Side-chain requirements for a minibinder against NapD

The site considered here, on the chaperone NapD from an unclassified Roseateles, poses a problem of mixed chemistry. It is built mostly from β-strands, on which aliphatic side chains lie among histidines, a tyrosine and charged groups, with acidic loops alongside. A binder must cover the nonpolar patches while accommodating their polar neighbors. The starting design, a 92-residue minibinder, meets this surface with helices 1 and 4 and an N-terminal loop.

Target sequence: MPAEMHIASVVVQVLPRLLDAAAAAVDRMPSARLHGRSASGKLVVTLDGNTAGEILDQVGELQGLPGVVNVALVYQHVEPEPEPEPCLQEEPRP

Starting binder sequence: SLTLETIIRAVKELLERILKRILPGSYPERIAVLEYFGEYLRDDASDGEVDPEEIREIVKKALKNESPKTLEKVERIFYRLIEFFRFLRSLQ

This is the structural model for those sequences.
């Protein structure tokens, strides 16, 4: 059941020698998508959640990965729960 | 790696997911938005001011059958995603 849709993109700074391991860990997170990495040890990751708490839990998981120095939130979008308010904006259909 | 194409793909994937929520039954329009937005991002070499009229025209061209309220919402999303795109480019 969809509630709100929360999307957050983060930059994960990782010690360079542990970058591949961190990327693999991100790939195992069911609600995370790895978009790319830089030679300087950055991973660009987008996180999905139904609540802000689910986003924060995943940020915490990333912060706990070996070699992760920092996790910075760089983009956020929240789409509200689809409301029955269509009755207020939609005219009744027959 | 964080190439231009990788960054464009990332931003388009975000837009696609948002559009599926906002426009669930409008597949051709979602495809058009993604295509026009992708071309906009590829051409965004100026890094200057985002032209609101250009954004409006792109959204109107793609979403021909949507309400003004929906057009405005997608325009706002474009603006935020362009900012995100430019941030990602700054990391290259």
């Amino acid at each position: 059941m969809p509630a709100e849709m929360h999307i957050a993109s983060v930059v994960v700074q990782v010690l360079p020698r542990l970058l591949d391991a961190a990327a693999a860990a991100v790939d195992r997170m069911p609600s995370a998508r790895l978009h790319g990495r830089s030679a300087s040890g950055k991973l660009v990751v987008t996180l999905d959640g139904n609540t802000a708490g689910e986003i924060l839990d995943q940020v915490g998981e990333l912060q706990g990965l070996p070699g992760v120095v920092n996790v910075a939130l760089v983009y956020q979008h929240v789409e509200p729960e689809p409301e029955p308010e269509p009755c207020l904006q939609e005219e009744p259909r027959p | 790696s964080l190439t231009l194409e990788t960054i464009i793909r990332a931003v388009k994937e975000l837009l696609e997911r948002i559009l599926k929520r906002i426009l669930p039954g409008s597949y051709p329009e979602r495809i058009a938005v993604l295509e026009y937005f992708g071309e906009y991002l590829r051409d965004d070499a100026s890094d200057g001011e985002v032209d609101p009229e250009e954004i409006r025209e792109i959204v109107k061209k793609a979403l021909k059958n949507e309400s003004p309220k929906t057009l405005e919402k997608v325009e706002r999303i474009f603006y935020r995603l362009i900012e995100f795109f430019r941030f990602l480019r700054s990391l290259q």

All structures and binding effects described here are calculated, and none has been measured. Each mutant is made from, and compared with, the best design so far, called the template. Target residues are always identified as such, and all others belong to the binder.

(1) L2→V shortens a residue in the N-terminal loop, where leucine rests on target G36 and V44 and forms a backbone hydrogen bond with target R37. The change is computed to be unfavorable and is dropped. Valine keeps only the contact with target G36. Its shorter, β-branched side chain probably cannot reach as far while holding the backbone in position to pair with the strand.

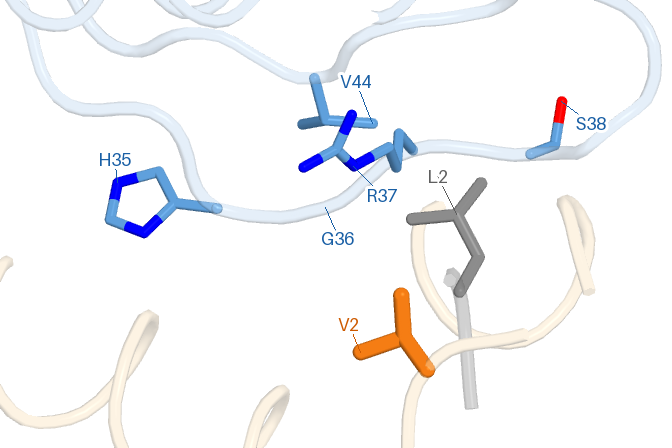
L2→V beside target H35, G36, R37, S38 and V44, with the old side chain in gray, the new one in orange and target residues in blue. In every panel, a dashed line is a polar contact in that particular model; the discussion ignores those that don't recur across predictions.

(2) In helix 4, I77→T replaces an isoleucine that lies against target H77. This mutant is far inferior by the score, and the template stands. No reliable bound arrangement emerges, so the new contacts cannot be described. Threonine is smaller and more polar, which suggests that the target histidine needs substantial hydrocarbon cover.

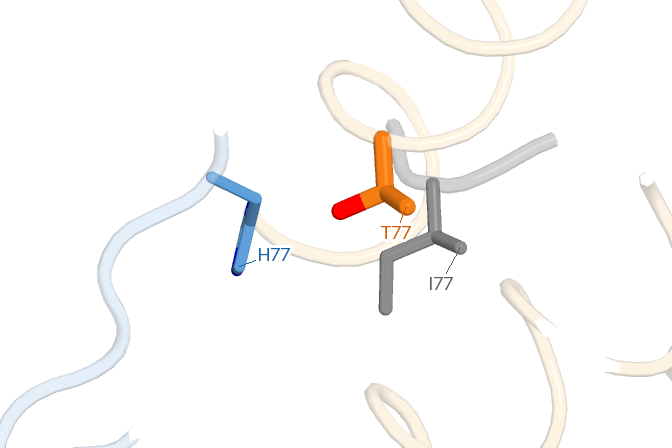
I77→T with target H77.

(3) R17→V alters a helix 1 arginine that touches target I7 and forms a salt bridge with target D48. It is predicted to weaken binding and is not kept. Valine meets target M5 and I7 but no longer reaches the aspartate, and L14 loses target T46. The added nonpolar contact apparently does not make up for the shorter reach.

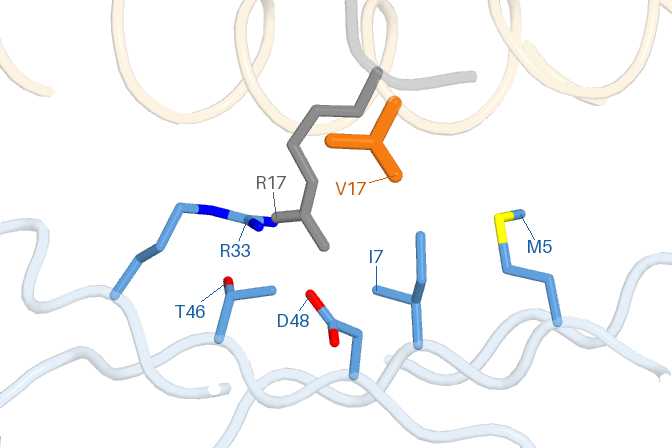
R17→V among target M5, I7, R33, T46 and D48.

(4) R17→Y puts an aromatic ring in place of the same arginine, the partner of target I7 and D48. The change is computed to be strongly favorable, and the mutant becomes the template. Tyrosine spans target M5, I7 and D48 without a salt bridge. Nearby, I18 gains target I7 and Y75 and E13 gains target H35, although L14 again loses target T46. A side chain that covers the nonpolar pair and still extends to the aspartate may seat helix 1 more fully.

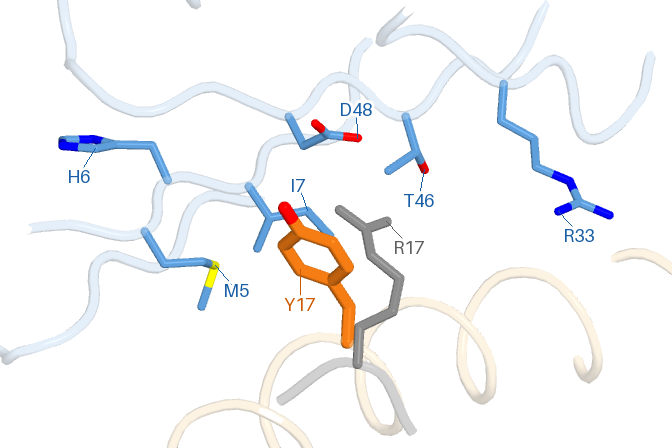
R17→Y among target M5, H6, I7, R33, T46 and D48.

(5) R76→N removes a positive charge from helix 4, where the template pairs it with target E81. A large weakening of binding is predicted, so arginine stays. Asparagine makes no persistent contact with the target. In addition, K73 loses target E81, R21 loses target M1 and E13 loses target H35. The salt bridge may therefore help to position more of the interface than its immediate surroundings.

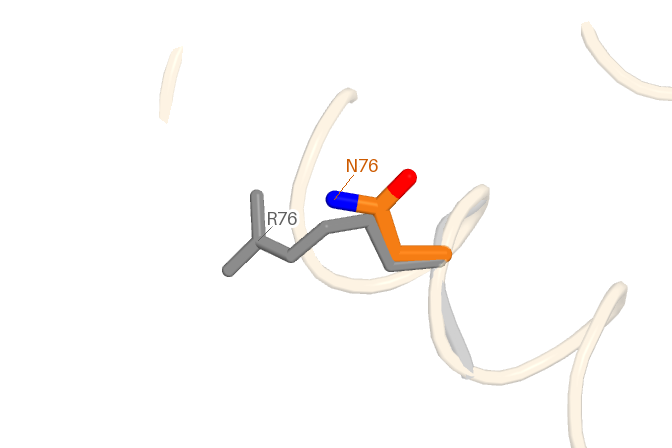
R76→N, with the old binder superimposed on the new pose and no target residue near enough to draw.

(6) D44→V and F84→Y are made together. D44, in helix 2, has no lasting target contact, while F84, in helix 4, sits on target S9, V74 and Y75. The mutant is superior by the score, and both changes are carried forward. Tyrosine preserves the ring's contacts and adds a hydrogen bond to target S9, and L14 regains target T46. Binder V44 remains clear of the target. The hydrogen bond is a plausible source of the gain, but neither change is tested alone.

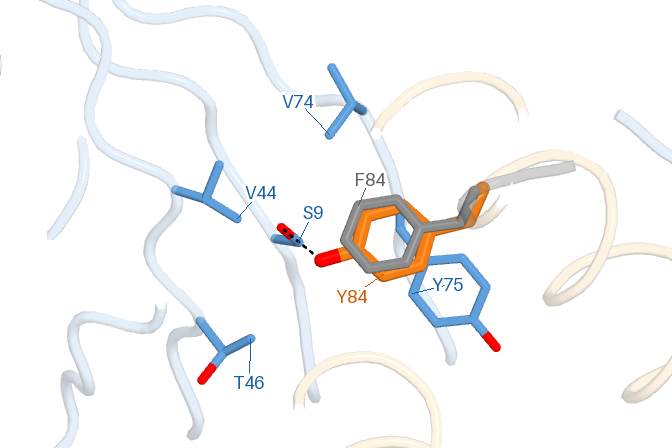
F84→Y among target S9, V44, T46, V74 and Y75.

(7) R76→E reverses the charge of the arginine that pairs with target E81. The result is computed to be unfavorable, and the template is retained. Glutamate finds no stable partner on the target, while K73 again loses target E81 and R21 loses target M1. Since neutral asparagine also lowers the score, loss of the salt bridge is a likelier common cause than repulsion alone.

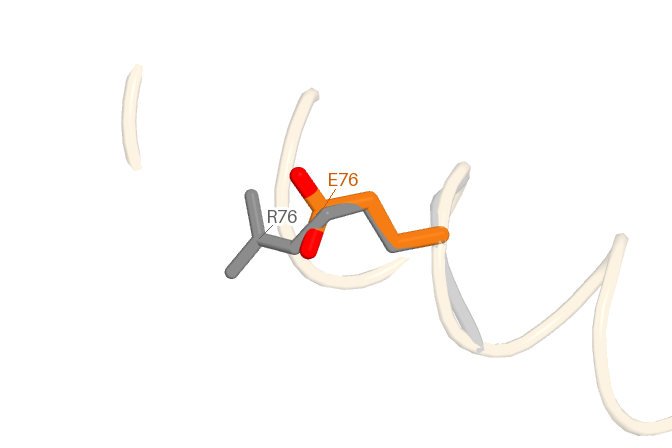
R76→E, with the old binder overlaid on the new pose and no target residue within drawing range.

(8) Y17→K exchanges the ring that spans target M5, I7 and D48 for a flexible cation. Predicted binding is essentially unchanged, and tyrosine is kept. Lysine gives up target M5 and I7 but forms a salt bridge with target D48, and several peripheral contacts shift. Charge pairing may substitute for nonpolar coverage here. The contacts do not explain, however, why lysine matches tyrosine when arginine, with the same salt bridge, falls well short in an earlier template.

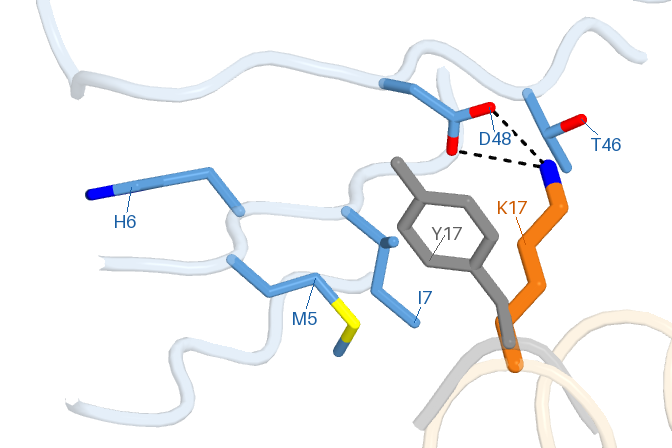
Y17→K among target M5, H6, I7, T46 and D48.

(9) A10→L enlarges a helix 1 residue facing target H35, and F87→H alters a helix 4 ring lying on target V11 and V74. By the score this pair is inferior, and it is discarded. Leucine still touches only target H35, histidine loses target V11, and the salt bridge from R76 to target E81 disappears. Crowding at position 10 or a more polar ring beside the valines could be responsible.

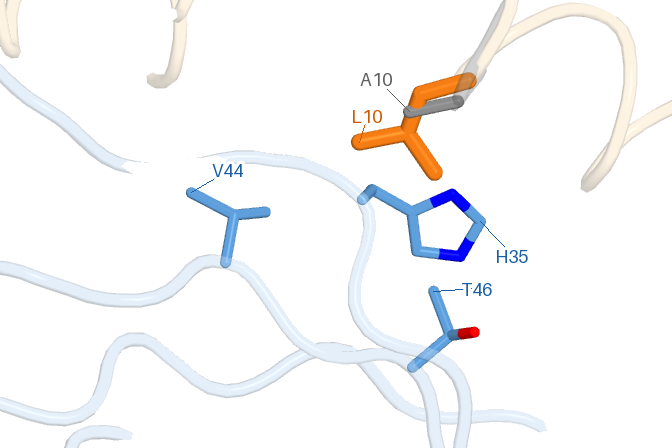
A10→L beside target H35, V44 and T46.

(10) I18→A and I22→V trim helix 1, where I18 contacts target M5, I7 and H77, and I22 contacts target E79. The combination is computed to be neutral and is not adopted. Alanine only grazes target I7, H77 and E79, while valine maintains the contact with target E79. E13 gains hydrogen bonds to target H35 and T46, which may offset the lost packing.

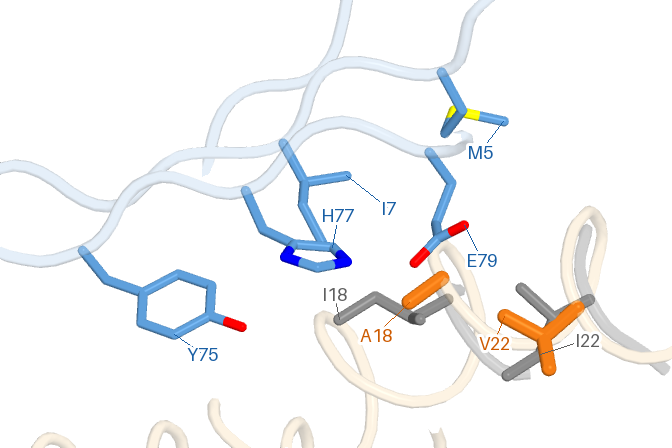
I18→A and I22→V with target M5, I7, Y75, H77 and E79.

(11) A10→F, opposite target H35, is combined with R80→S in helix 4. In the template, R80 lies along target Y75 and hydrogen-bonds to the backbone of target Q76. The mutant is predicted to weaken binding severely, and neither change is retained. Phenylalanine finds no partner beyond target H35, and serine scarcely reaches target Y75. L2 also loses target G36, and both K73 and R76 lose target E81. Extra bulk in one helix and a lost anchor in the other could each disturb the fit.

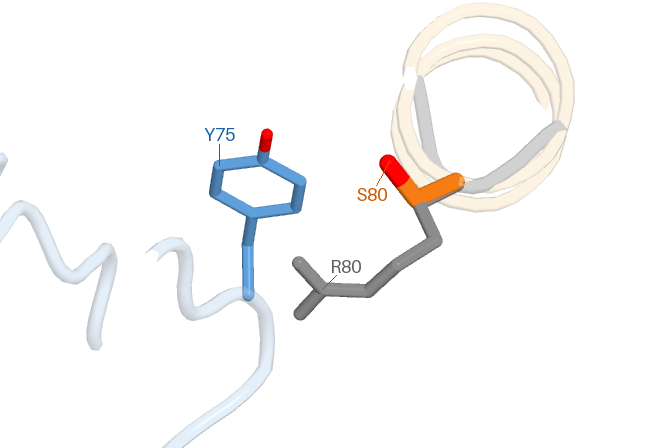
R80→S beside target Y75, with the old binder superimposed on the new pose.

(12) L14→V shortens a helix 1 residue touching target I7, T46 and Y75, while R89→L replaces a helix 4 residue with no regular target contact. Together they are predicted to strengthen binding, and this mutant is the new template. Valine keeps target I7 and Y75 but releases target T46, R21 gains target E4, and L89 stays off the interface. These contacts offer no clear explanation, and the benefit cannot be assigned to either change.

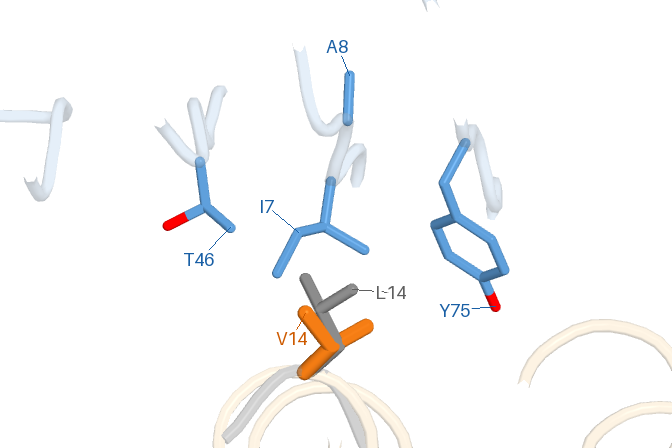
L14→V among target I7, A8, T46 and Y75.

(13) G25→D introduces a charge at a loop position that does not consistently touch the target. The score is about level, and glycine remains. Aspartate is likewise unengaged, which probably accounts for the tolerance.

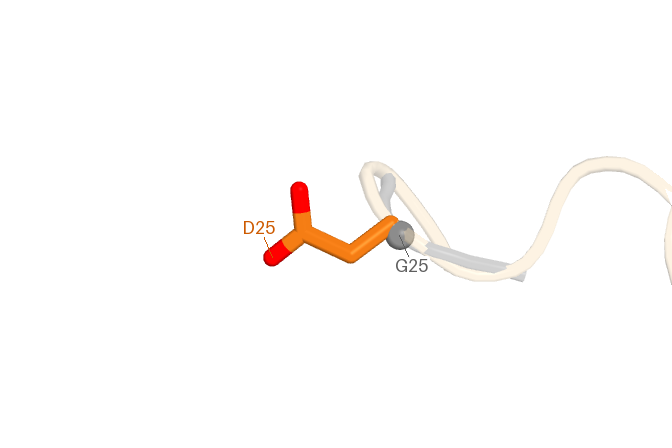
G25→D, with no target residue near enough to draw.

(14) I18→T and F87→Y each introduce a hydroxyl. I18 contacts target M5, I7, Y75 and H77, and F87 contacts target V11 and V74. The mutant is neither superior nor inferior by the score, so the template continues. Threonine retains target M5 and H77, tyrosine retains target V74, and K73 shifts from target E81 toward E79. The contacts lost by positions 18 and 87 thus appear dispensable, at least in this combination.

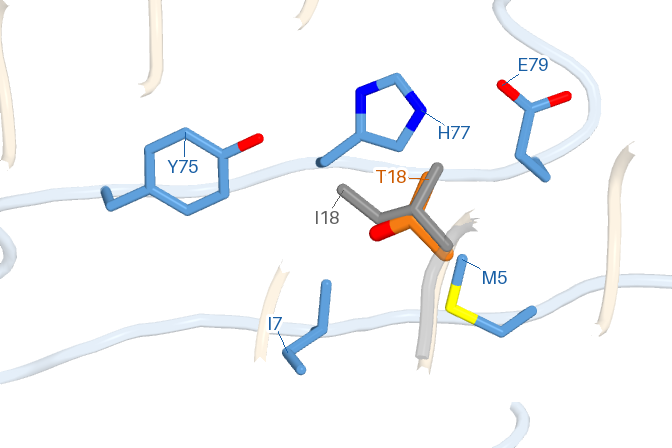
I18→T with target M5, I7, Y75, H77 and E79.

(15) I22→M changes the residue against target E79, and L91→F changes the one against target V11, near the end of helix 4. The pair is computed to be unfavorable and is set aside. Both contacts survive, and phenylalanine adds target K42. However, I18 loses target M5, R21 loses target E4, and K73 loses its salt bridge to target E81. One or both replacements may shift the binder enough to loosen these contacts.

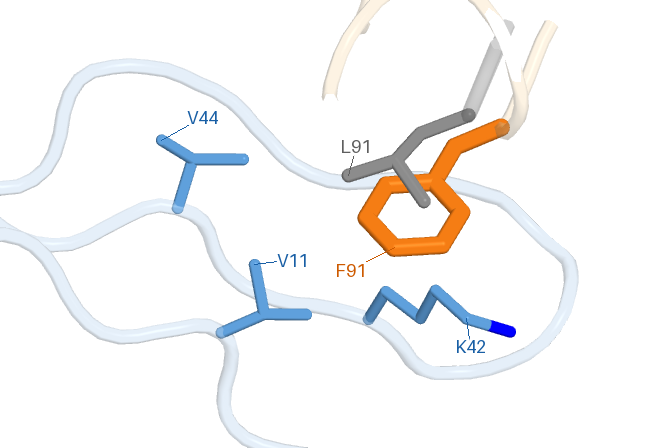
L91→F beside target V11, K42 and V44.

(16) P28→E and A32→M alter two helix 2 residues, neither in sustained contact with the target. No appreciable effect on binding is predicted, and they are not carried forward. The new side chains also stay clear of the target, consistent with this part of the helix lying outside the interface.

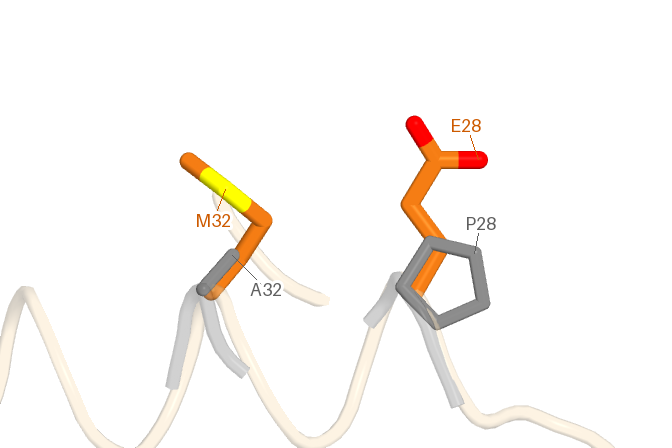
P28→E and A32→M, with no target residue within drawing range.

(17) E13→F and R21→Q remove two charges from helix 1. E13 forms a salt bridge with target R33 and touches target H35. R21 contacts target M1, E4, M5 and E79 and hydrogen-bonds to the backbone of target P2 and A3. The mutant scores about the same as the template, which is kept. Phenylalanine covers target R33, H35 and T46, glutamine holds only target M5 and E79, and Y17 gains a hydrogen bond to target D48. The gains may balance the losses at the target's N-terminus.

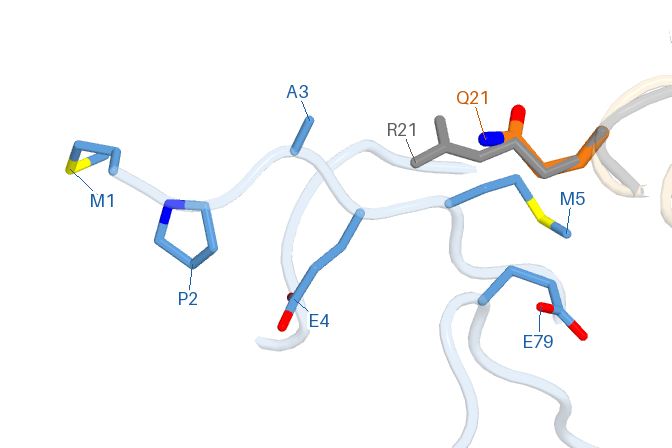
R21→Q with target M1, P2, A3, E4, M5 and E79.

(18) I77→V takes one carbon from the side chain resting on target H77. This is predicted to weaken binding, and isoleucine stays. Valine makes only marginal contact with the histidine, and both K73 and R76 lose their salt bridges to target E81. Because valine is nonpolar, size seems to matter here in its own right, with the polarity of threonine perhaps adding a further penalty.

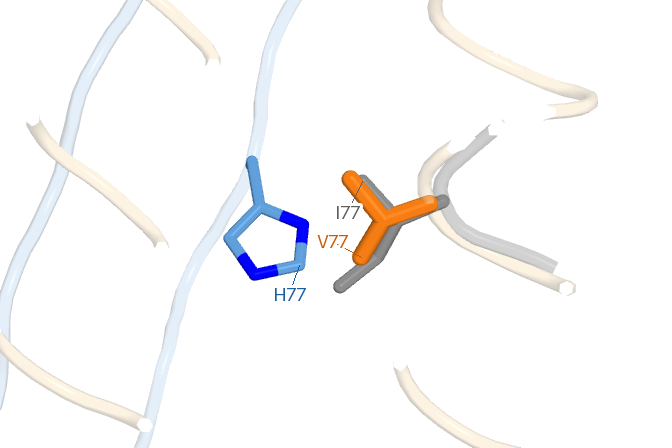
I77→V with target H77.

The best design overall is mutant 12, which carries L14→V, R17→Y, D44→V, F84→Y and R89→L. It is far superior to the starting design by the score, and its interface is predicted with confidence.

Final binder sequence: SLTLETIIRAVKEVLEYILKRILPGSYPERIAVLEYFGEYLRDVASDGEVDPEEIREIVKKALKNESPKTLEKVERIFYRLIEYFRFLLSLQ

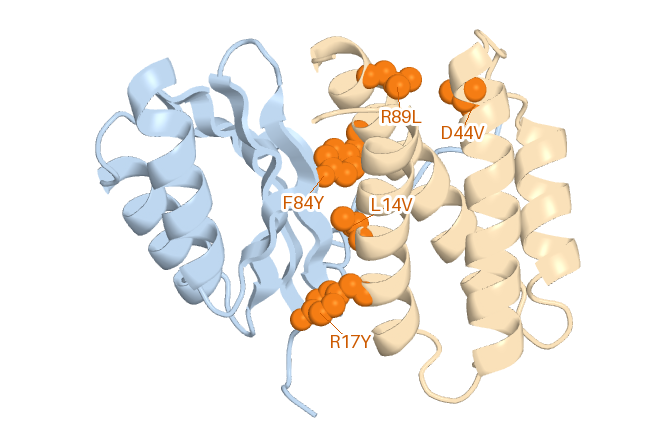
The whole final complex, with the target in pale blue, the binder in pale orange and side chains that differ from the start as orange spheres.

The predictions favor a binder that combines nonpolar cover of the strands with charge pairing at their edge. The clearest preferences are for isoleucine at 77 against target H77, arginine at 76 opposite target E81, and leucine at 2 reaching target V44 while its backbone pairs with target R37. Position 17 does best with tyrosine across target M5, I7 and D48, or with lysine paired to that aspartate. Paired changes give more tentative support to tyrosine at 84 beside target S9, valine at 14 over target I7 and Y75, a small residue at 10, arginine at 80 and a six-membered aromatic ring at 87. Positions 13, 18 and 21, and the noncontacting positions 25, 28 and 32, appear more permissive. The calculations argue against shortening positions 2 or 77, placing valine at 17 and removing the positive charge at 76, and they give no encouragement to added bulk at 10 or 91.